Designing a nanobody against a PqqD family protein from Solimonas

An asparagine on a short loop, between a strand and a helix, marked the site on this PqqD family protein from Solimonas. Nearby helices carried both acidic and hydrophobic side chains. The binder was a nanobody (VHH) of 124 residues. All structures were modeled, and all effects on binding are computed estimates that no experiment has tested.

The target sequence, possibly one domain of the protein, was: MNASPQTPAFKASLAKGVTLTRIEGKSVLFSTRTGESYGLNDIGAEMLAKLFAADSLQAAKQIGAEYNAPEAEIHQDLAELVGELAGLKLVEVRK

The starting nanobody was: QVQLQESGGGLVQAGGSLRLSCAASGRTYRINAMGWFRQAPGKEREFVATVNARDGSIVYADFVKGRFTLSRDNAKNMVYLQMNSLKPEDTAVYYCGADTGFIPTSEGDEYDYWGQGTQVTVSS

Predicted complex (target, then binder):
Amino acid sequence: MNASPQTPAFKASLAKGVTLTRIEGKSVLFSTRTGESYGLNDIGAEMLAKLFAADSLQAAKQIGAEYNAPEAEIHQDLAELVGELAGLKLVEVRK
Amino acid sequence: QVQLQESGGGLVQAGGSLRLSCAASGRTYRINAMGWFRQAPGKEREFVATVNARDGSIVYADFVKGRFTLSRDNAKNMVYLQMNSLKPEDTAVYYCGADTGFIPTSEGDEYDYWGQGTQVTVSS
Repeated sequence: MNASPQTPAFKASLAKGVTLTRIEGKSVLFSTRTGESYGLNDIGAEMLAKLFAADSLQAAKQIGAEYNAPEAEIHQDLAELVGELAGLKLVEVRK
Repeated sequence: QVQLQESGGGLVQAGGSLRLSCAASGRTYRINAMGWFRQAPGKEREFVATVNARDGSIVYADFVKGRFTLSRDNAKNMVYLQMNSLKPEDTAVYYCGADTGFIPTSEGDEYDYWGQGTQVTVSS
């Protein structure tokens, strides 16, 4: 079964008033608007770092090479991560 | 999507040993932790042992106290539970679980993939 054309590339950035801090090897997202803190596990932090540094396609390529995993599946996981964080108003998606 | 398959359960006499296996497949790069949980009839599922997938650290429940050893074969995405000095109270269905969530919660029951379970029965 052939899949539809691949999901378009996207970029993401921290939402206004949100910081990402690395403390003792752990990543913490903090919203100054709500006062809420969110821990991000290691794979999520790696995915977000690569996404912020480039775009979703480049991030998927890099992670796919590192873990010998299909780029299309990783791209879908990046979209899932960003959707989860955007739902919490921690990131903004663009492009 | 991660799939987990347990094996190695069975009937054993008290004082005996069993080795449980859990094979992970699918998007295994998403796994933060894998571990073993157990559930006896009429009881809540309880934590047994877990391994952090990135740094390899292992945590055991207090009741284990050196009787069980968790180990991992990174190349095959396998986790093993060597159970020694088994007691009748160890009788339960043993489940392999995996945590793949991006935002861990402070509550238990955060593992989001589970195997079907394997029965361990320890006779007196």

Residues are numbered sequentially along each chain, not by an antibody scheme. Initially, binder Arg27, Tyr29 and Arg30 in CDR1 converged on target Asp77, and Arg54 in CDR2 paired with target Asp42. Binder Asn32 in CDR1 and Gly101 and Phe102 in CDR3 hydrogen-bonded to the loop asparagine, Asn41. Every mutation was made in the nanobody and compared with the parent, the best design up to that point.

Trial 1 introduced p.Arg30Lys/p.Arg54Lys, which was predicted to be neutral. Lys30 kept the salt bridges to target Asp77 and Glu80, and Lys54 kept the one to target Asp42. Either basic side chain apparently served against these carboxylates. The parent stayed unchanged.

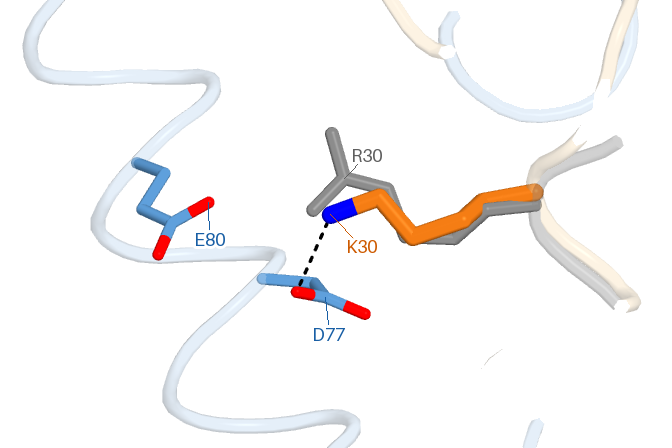
The p.Arg30Lys mutation beside target Asp77 and Glu80, with the old side chain in gray, the new one in orange and target residues in blue. Only one of the repeated predictions is pictured each time, with dashes for its possible hydrogen bonds; the text follows the consensus of the predictions, so the two can differ.

In trial 2, p.Asn32Tyr was predicted to leave binding about the same. The tyrosine still rested against target Asn41 but lacked the asparagine's hydrogen bond to it. Contact with the ring may have offset that loss in this parent, which was retained.

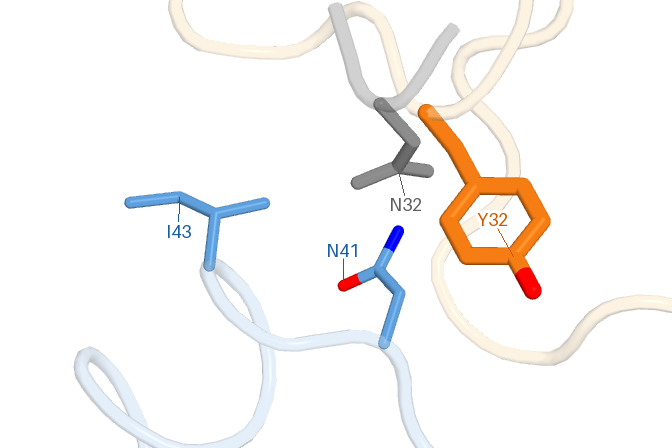
The p.Asn32Tyr mutation with target Asn41 and Ile43.

Trial 3 tested p.Pro104Ile in CDR3, and it was predicted to improve binding. Proline had only grazed target Gly39. Isoleucine formed a backbone-to-backbone hydrogen bond with that strand residue and lay against it and target Lys26, Leu40 and Asn41. Proline has no amide hydrogen and restricts the backbone, so its removal probably let the loop pair with the strand. This design became the parent.

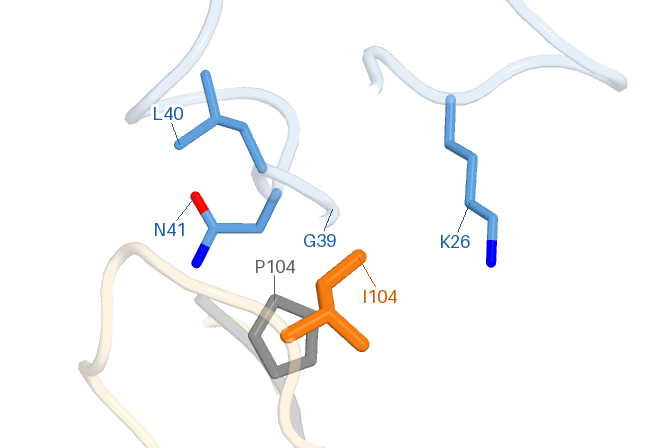
The p.Pro104Ile mutation with target Lys26, Gly39, Leu40 and Asn41.

The mutation in trial 4, p.Asn52Arg, was predicted to be beneficial. This CDR2 asparagine had made no consistent contact, whereas arginine reached target Asp42 and formed a salt bridge. Binder Asn32 also gained a hydrogen bond to the Asp42 backbone. These gains seemingly outweighed the arginine's proximity to the like charge of target Lys26, and Arg52 was carried forward.

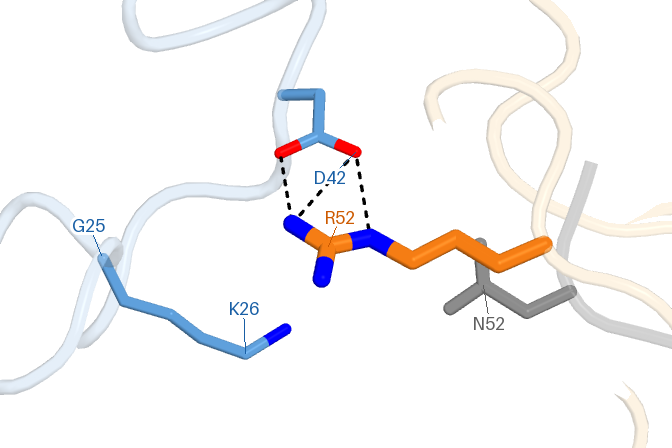
The p.Asn52Arg mutation with target Gly25, Lys26 and Asp42.

For p.Gly101Arg, in trial 5, the predicted effect was neutral. Both residues bonded to target Asn41 through their backbone, and the long side chain found no partner. Binder Asn32 traded its bonds to the backbone of target Asp42 and Ile43 for one to Asn41. Glycine was kept.

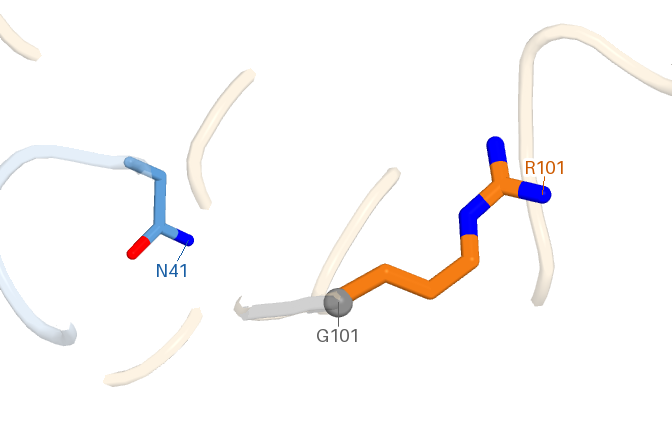
The p.Gly101Arg mutation beside target Asn41.

Trial 6 made p.Arg54Ser, which was predicted to impair binding. Arg54 had by then formed salt bridges to both target Asp42 and Glu46, but the short, uncharged serine scarcely reached Asp42. Binder Arg52 also lost its salt bridge, and Asn32 its bonds to the target backbone. Arg54 may therefore have steadied its neighbors, and it stayed.

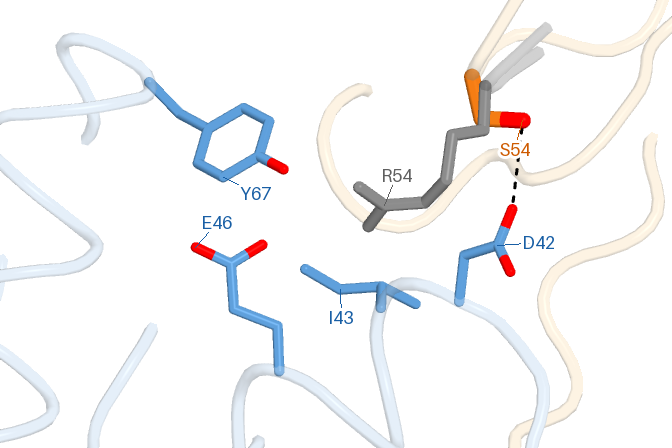
The p.Arg54Ser mutation with target Asp42, Ile43, Glu46 and Tyr67.

In trial 7, p.Arg27Lys was predicted to make no appreciable difference. Lysine retained the salt bridge to target Asp77 and the contact with Glu73, but gave up the salt bridge to Glu73 and a hydrogen bond to Gln76. The pairing with Asp77 appeared sufficient. The mutation was not adopted.

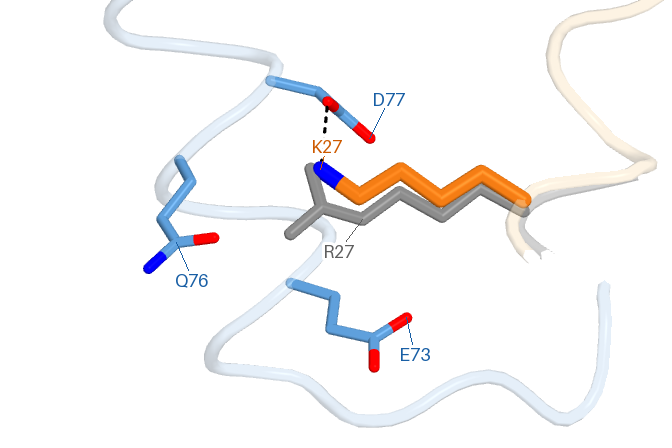
The p.Arg27Lys mutation with target Glu73, Gln76 and Asp77.

Trial 8 examined p.Ile104Phe, predicted to be deleterious. The backbone pairing with target Gly39 survived, but the contacts with target Lys26, Leu40 and Asn41 disappeared. Binder Asn32 and Phe102 also lost contacts with target Asp42 and Gly44, respectively. The bulky ring may have fitted poorly beside the strand and disturbed nearby residues. The parent kept isoleucine.

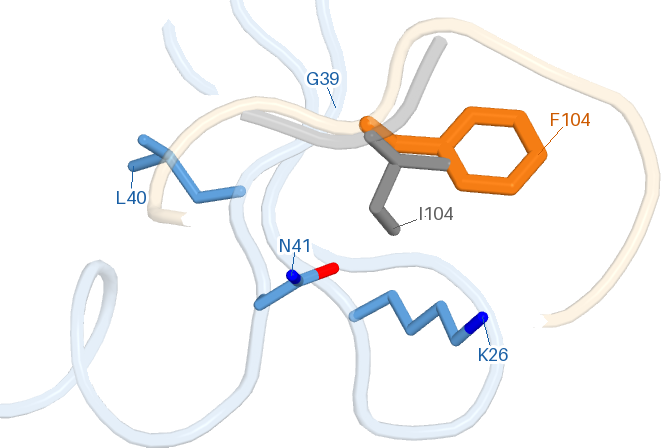
The p.Ile104Phe mutation with target Lys26, Gly39, Leu40 and Asn41.

With p.Ile103Val, trial 9 was predicted to impair binding. This CDR3 isoleucine had rested on target Leu85, while valine, one carbon smaller, touched Glu84 instead. Exchanging a hydrophobic partner for a charged one probably buried less nonpolar surface, and valine was discarded.

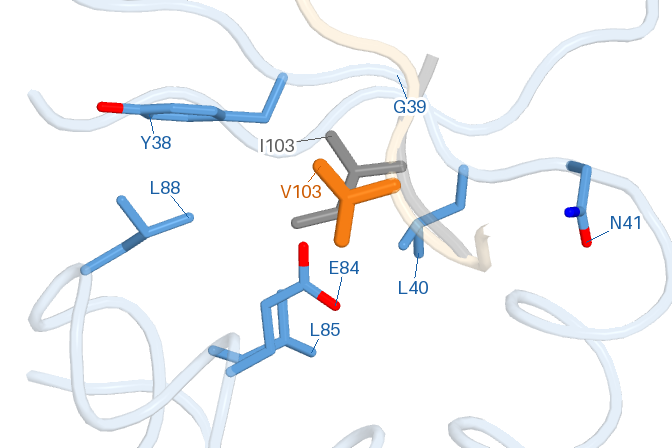
The p.Ile103Val mutation with target Leu85, Glu84 and neighboring residues.

Trial 10 introduced p.Tyr29Arg, which was predicted to impair binding severely. Tyr29 had nestled among target Ile43, Tyr67, Ala69 and Ile74 while hydrogen-bonding to Asp77. The arginine variant could not be placed reliably in the model, so its contacts were unknown. A charged group was plausibly unsuited to this largely hydrophobic patch. The parent stood.

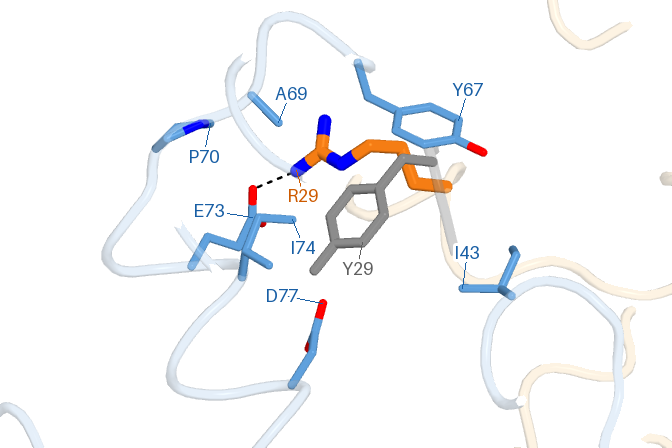
The p.Tyr29Arg mutation with target Ile43, Tyr67, Ile74, Asp77 and neighboring residues.

In trial 11, p.Tyr29Met was predicted to be strongly deleterious. Methionine still touched target Tyr67 and Ile74, but lost Ile43, Ala69 and the hydrogen bond to Asp77. Hydrophobicity alone thus seemed inadequate, since tyrosine supplied both a broad ring and a hydroxyl for the carboxylate. Tyr29 remained.

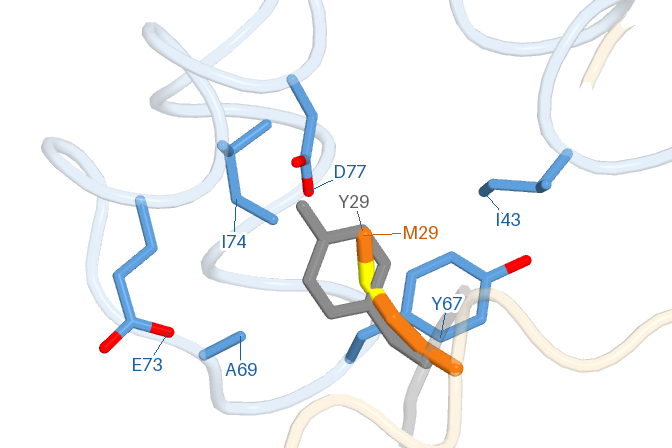
The p.Tyr29Met mutation with target Ile43, Tyr67, Ala69, Glu73, Ile74 and Asp77.

Trial 12 tested p.Ile103Tyr, and the change was predicted to improve binding. Where isoleucine had met only target Leu85, tyrosine covered Leu40, Leu81 and Leu85 and hydrogen-bonded to Glu84, while its backbone bonded to Asn41. A large ring with a polar tip seemed to suit a leucine patch with an acidic rim, in keeping with the result for the smaller valine. Although binder Arg30 lost its salt bridge to target Glu80, this design became the parent.

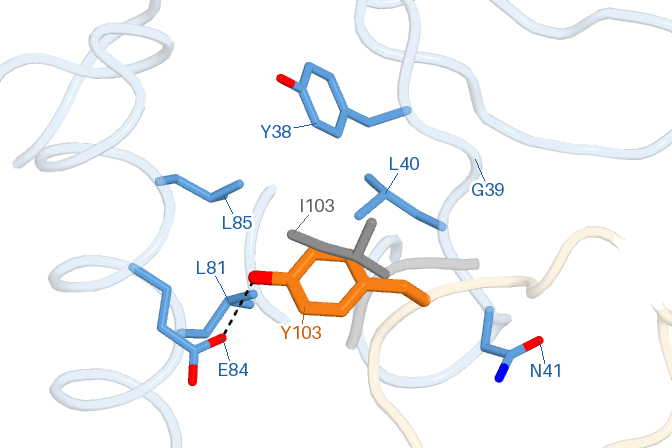
The p.Ile103Tyr mutation with target Leu40, Asn41, Leu81, Glu84, Leu85 and neighboring residues.

Trial 13 returned to p.Asn32Tyr, now predicted to be strongly deleterious. In this parent, Asn32 hydrogen-bonded to the backbone of target Asp42 and Ile43. Tyrosine lay against Asn41 and Asp42 without those bonds, and binder Tyr103 lost its backbone bond to Asn41. The asparagine had apparently acquired a role that it lacked in trial 2, showing how a mutation can depend on its background. Asn32 was retained.

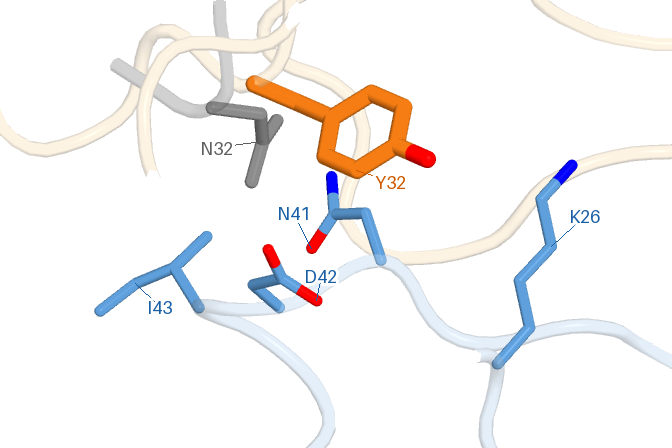
The p.Asn32Tyr mutation with target Lys26, Asn41, Asp42 and Ile43.

The pair in trial 14, p.Gly101Asn/p.Tyr103Ile, was predicted to impair binding. Asn101 preserved the backbone bond to target Asn41. Ile103 touched target Tyr38 and Leu85, but gave up Leu40, Leu81 and the bonds to Asn41 and Glu84. Trial 12 suggested that losing the tyrosine was the likelier cause, although Asn101 was never tested alone. Neither mutation was kept.

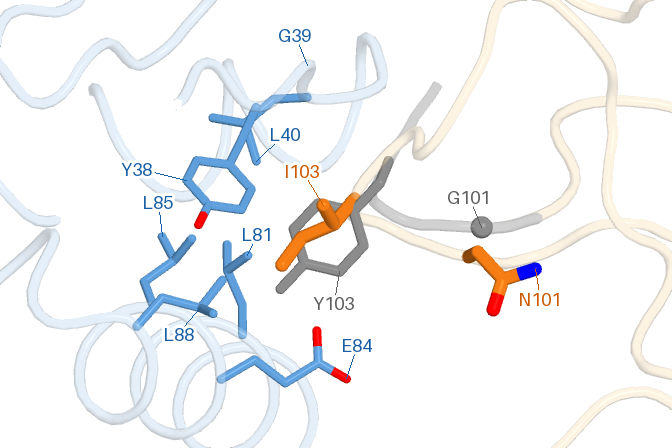
The p.Gly101Asn/p.Tyr103Ile variant with target Leu40, Leu81, Glu84, Leu85 and neighboring residues.

Trial 15 revisited p.Arg27Lys, which in this background was predicted to be beneficial. As before, lysine kept the salt bridge to target Asp77 and lost the one to Glu73. Binder Tyr29 gained contact with target Ile63, while losing Ile43 and a bond to the Glu73 backbone. These contacts did not clearly explain why the outcome differed from trial 7. Lys27 entered the parent.

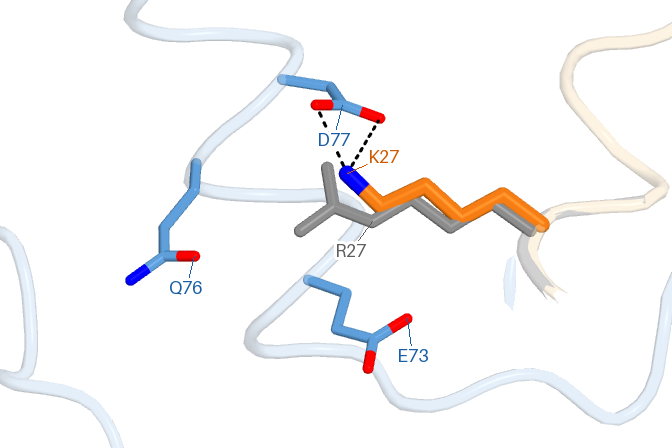
The p.Arg27Lys mutation beside target Glu73, Gln76 and Asp77.

In trial 16, p.Asp99Asn/p.Ile104Ala was predicted to improve binding. Asn99 in CDR3 hydrogen-bonded to target Asn41 as aspartate had, but without a negative charge near an acidic surface. Ala104 retained the backbone pairing with target Gly39 and shed the contacts with Lys26, Leu40 and Asn41, which suggested that these were dispensable and that phenylalanine had suffered from its bulk. Binder Arg54 gained contact with target Ile43. Neither mutation could be credited separately, and both were carried forward.

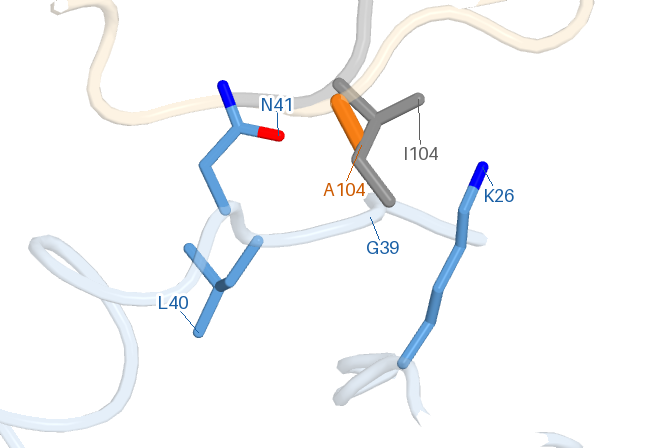
The p.Ile104Ala mutation with target Lys26, Gly39, Leu40 and Asn41.

Trial 17 made p.Arg54Gly, predicted to be deleterious. Arg54 now lay against target Asp42 and Ile43, formed a salt bridge with Glu46 and hydrogen-bonded to Tyr67. Glycine only brushed Asp42. Like serine, it presumably lacked the necessary reach and charge, and the parent was unchanged.

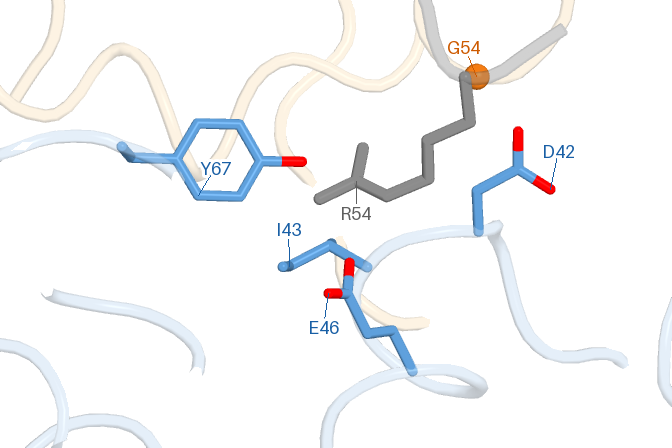
The p.Arg54Gly mutation with target Asp42, Ile43, Glu46 and Tyr67.

In trial 18, p.Arg54Pro was predicted to impair binding greatly. Proline touched target Asp42 but replaced none of the interactions with Ile43, Glu46 or Tyr67. Its rigid ring may also have strained CDR2, which would account for a larger penalty than that of glycine. Arginine was retained.

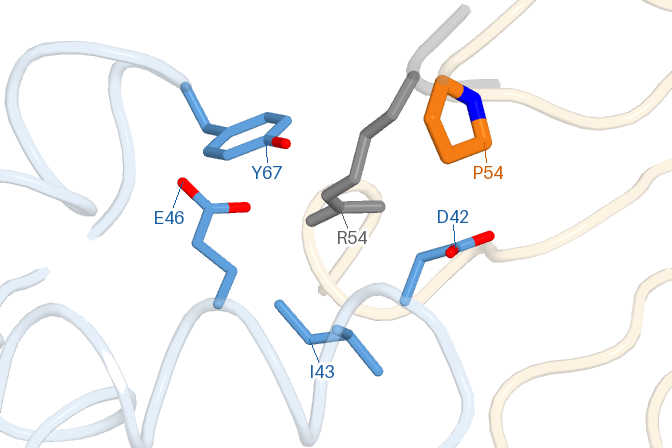
The p.Arg54Pro mutation with target Asp42, Ile43, Glu46 and Tyr67.

The best design overall came from trial 16 and carried p.Arg27Lys/p.Asn52Arg/p.Asp99Asn/p.Ile103Tyr/p.Pro104Ala. It was predicted to bind far better than the starting nanobody, and its interface was modeled with confidence.

Its sequence was: QVQLQESGGGLVQAGGSLRLSCAASGKTYRINAMGWFRQAPGKEREFVATVRARDGSIVYADFVKGRFTLSRDNAKNMVYLQMNSLKPEDTAVYYCGANTGFYATSEGDEYDYWGQGTQVTVSS

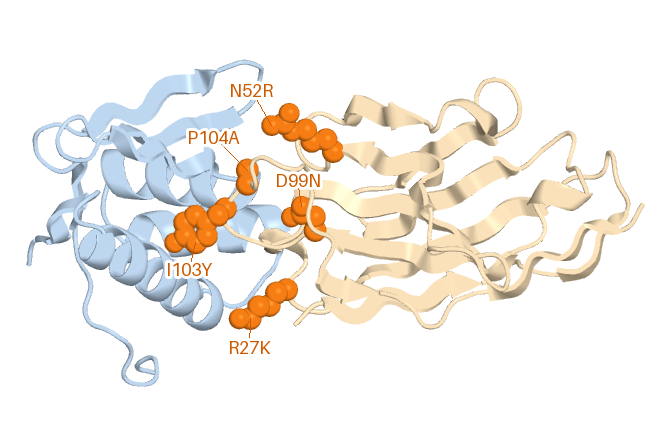
The final complex, with the target in pale blue, the binder in pale orange and side chains that differ from the start as orange spheres.

For this target, the predictions favored a tyrosine on each of two hydrophobic patches with an acidic edge. Binder Tyr29 covered target Met47, Ile63, Tyr67, Ala69 and Ile74 and bonded to Asp77, while binder Tyr103 covered target Leu40, Leu81 and Leu85 and bonded to Glu84. Binder Phe102, never varied, lay against target Met47 and Leu81. Around target Asn41, the favored design offered hydrogen bonds from Asn99 and the backbone of residues 101 to 103, with Asn32 holding the backbone of target Asp42 and Ile43. Position 104 needed a backbone free to pair with target Gly39, as alanine or isoleucine provided. Long basic side chains suited the carboxylates, with binder positions 27 and 30 facing target Asp77, and 52 and 54 facing Asp42 and Glu46. The predictions argued against arginine or methionine at binder position 29, smaller aliphatic residues at 103, proline or phenylalanine at 104, serine, glycine or proline at 54, and tyrosine at 32 once the surrounding hydrogen bonds had formed.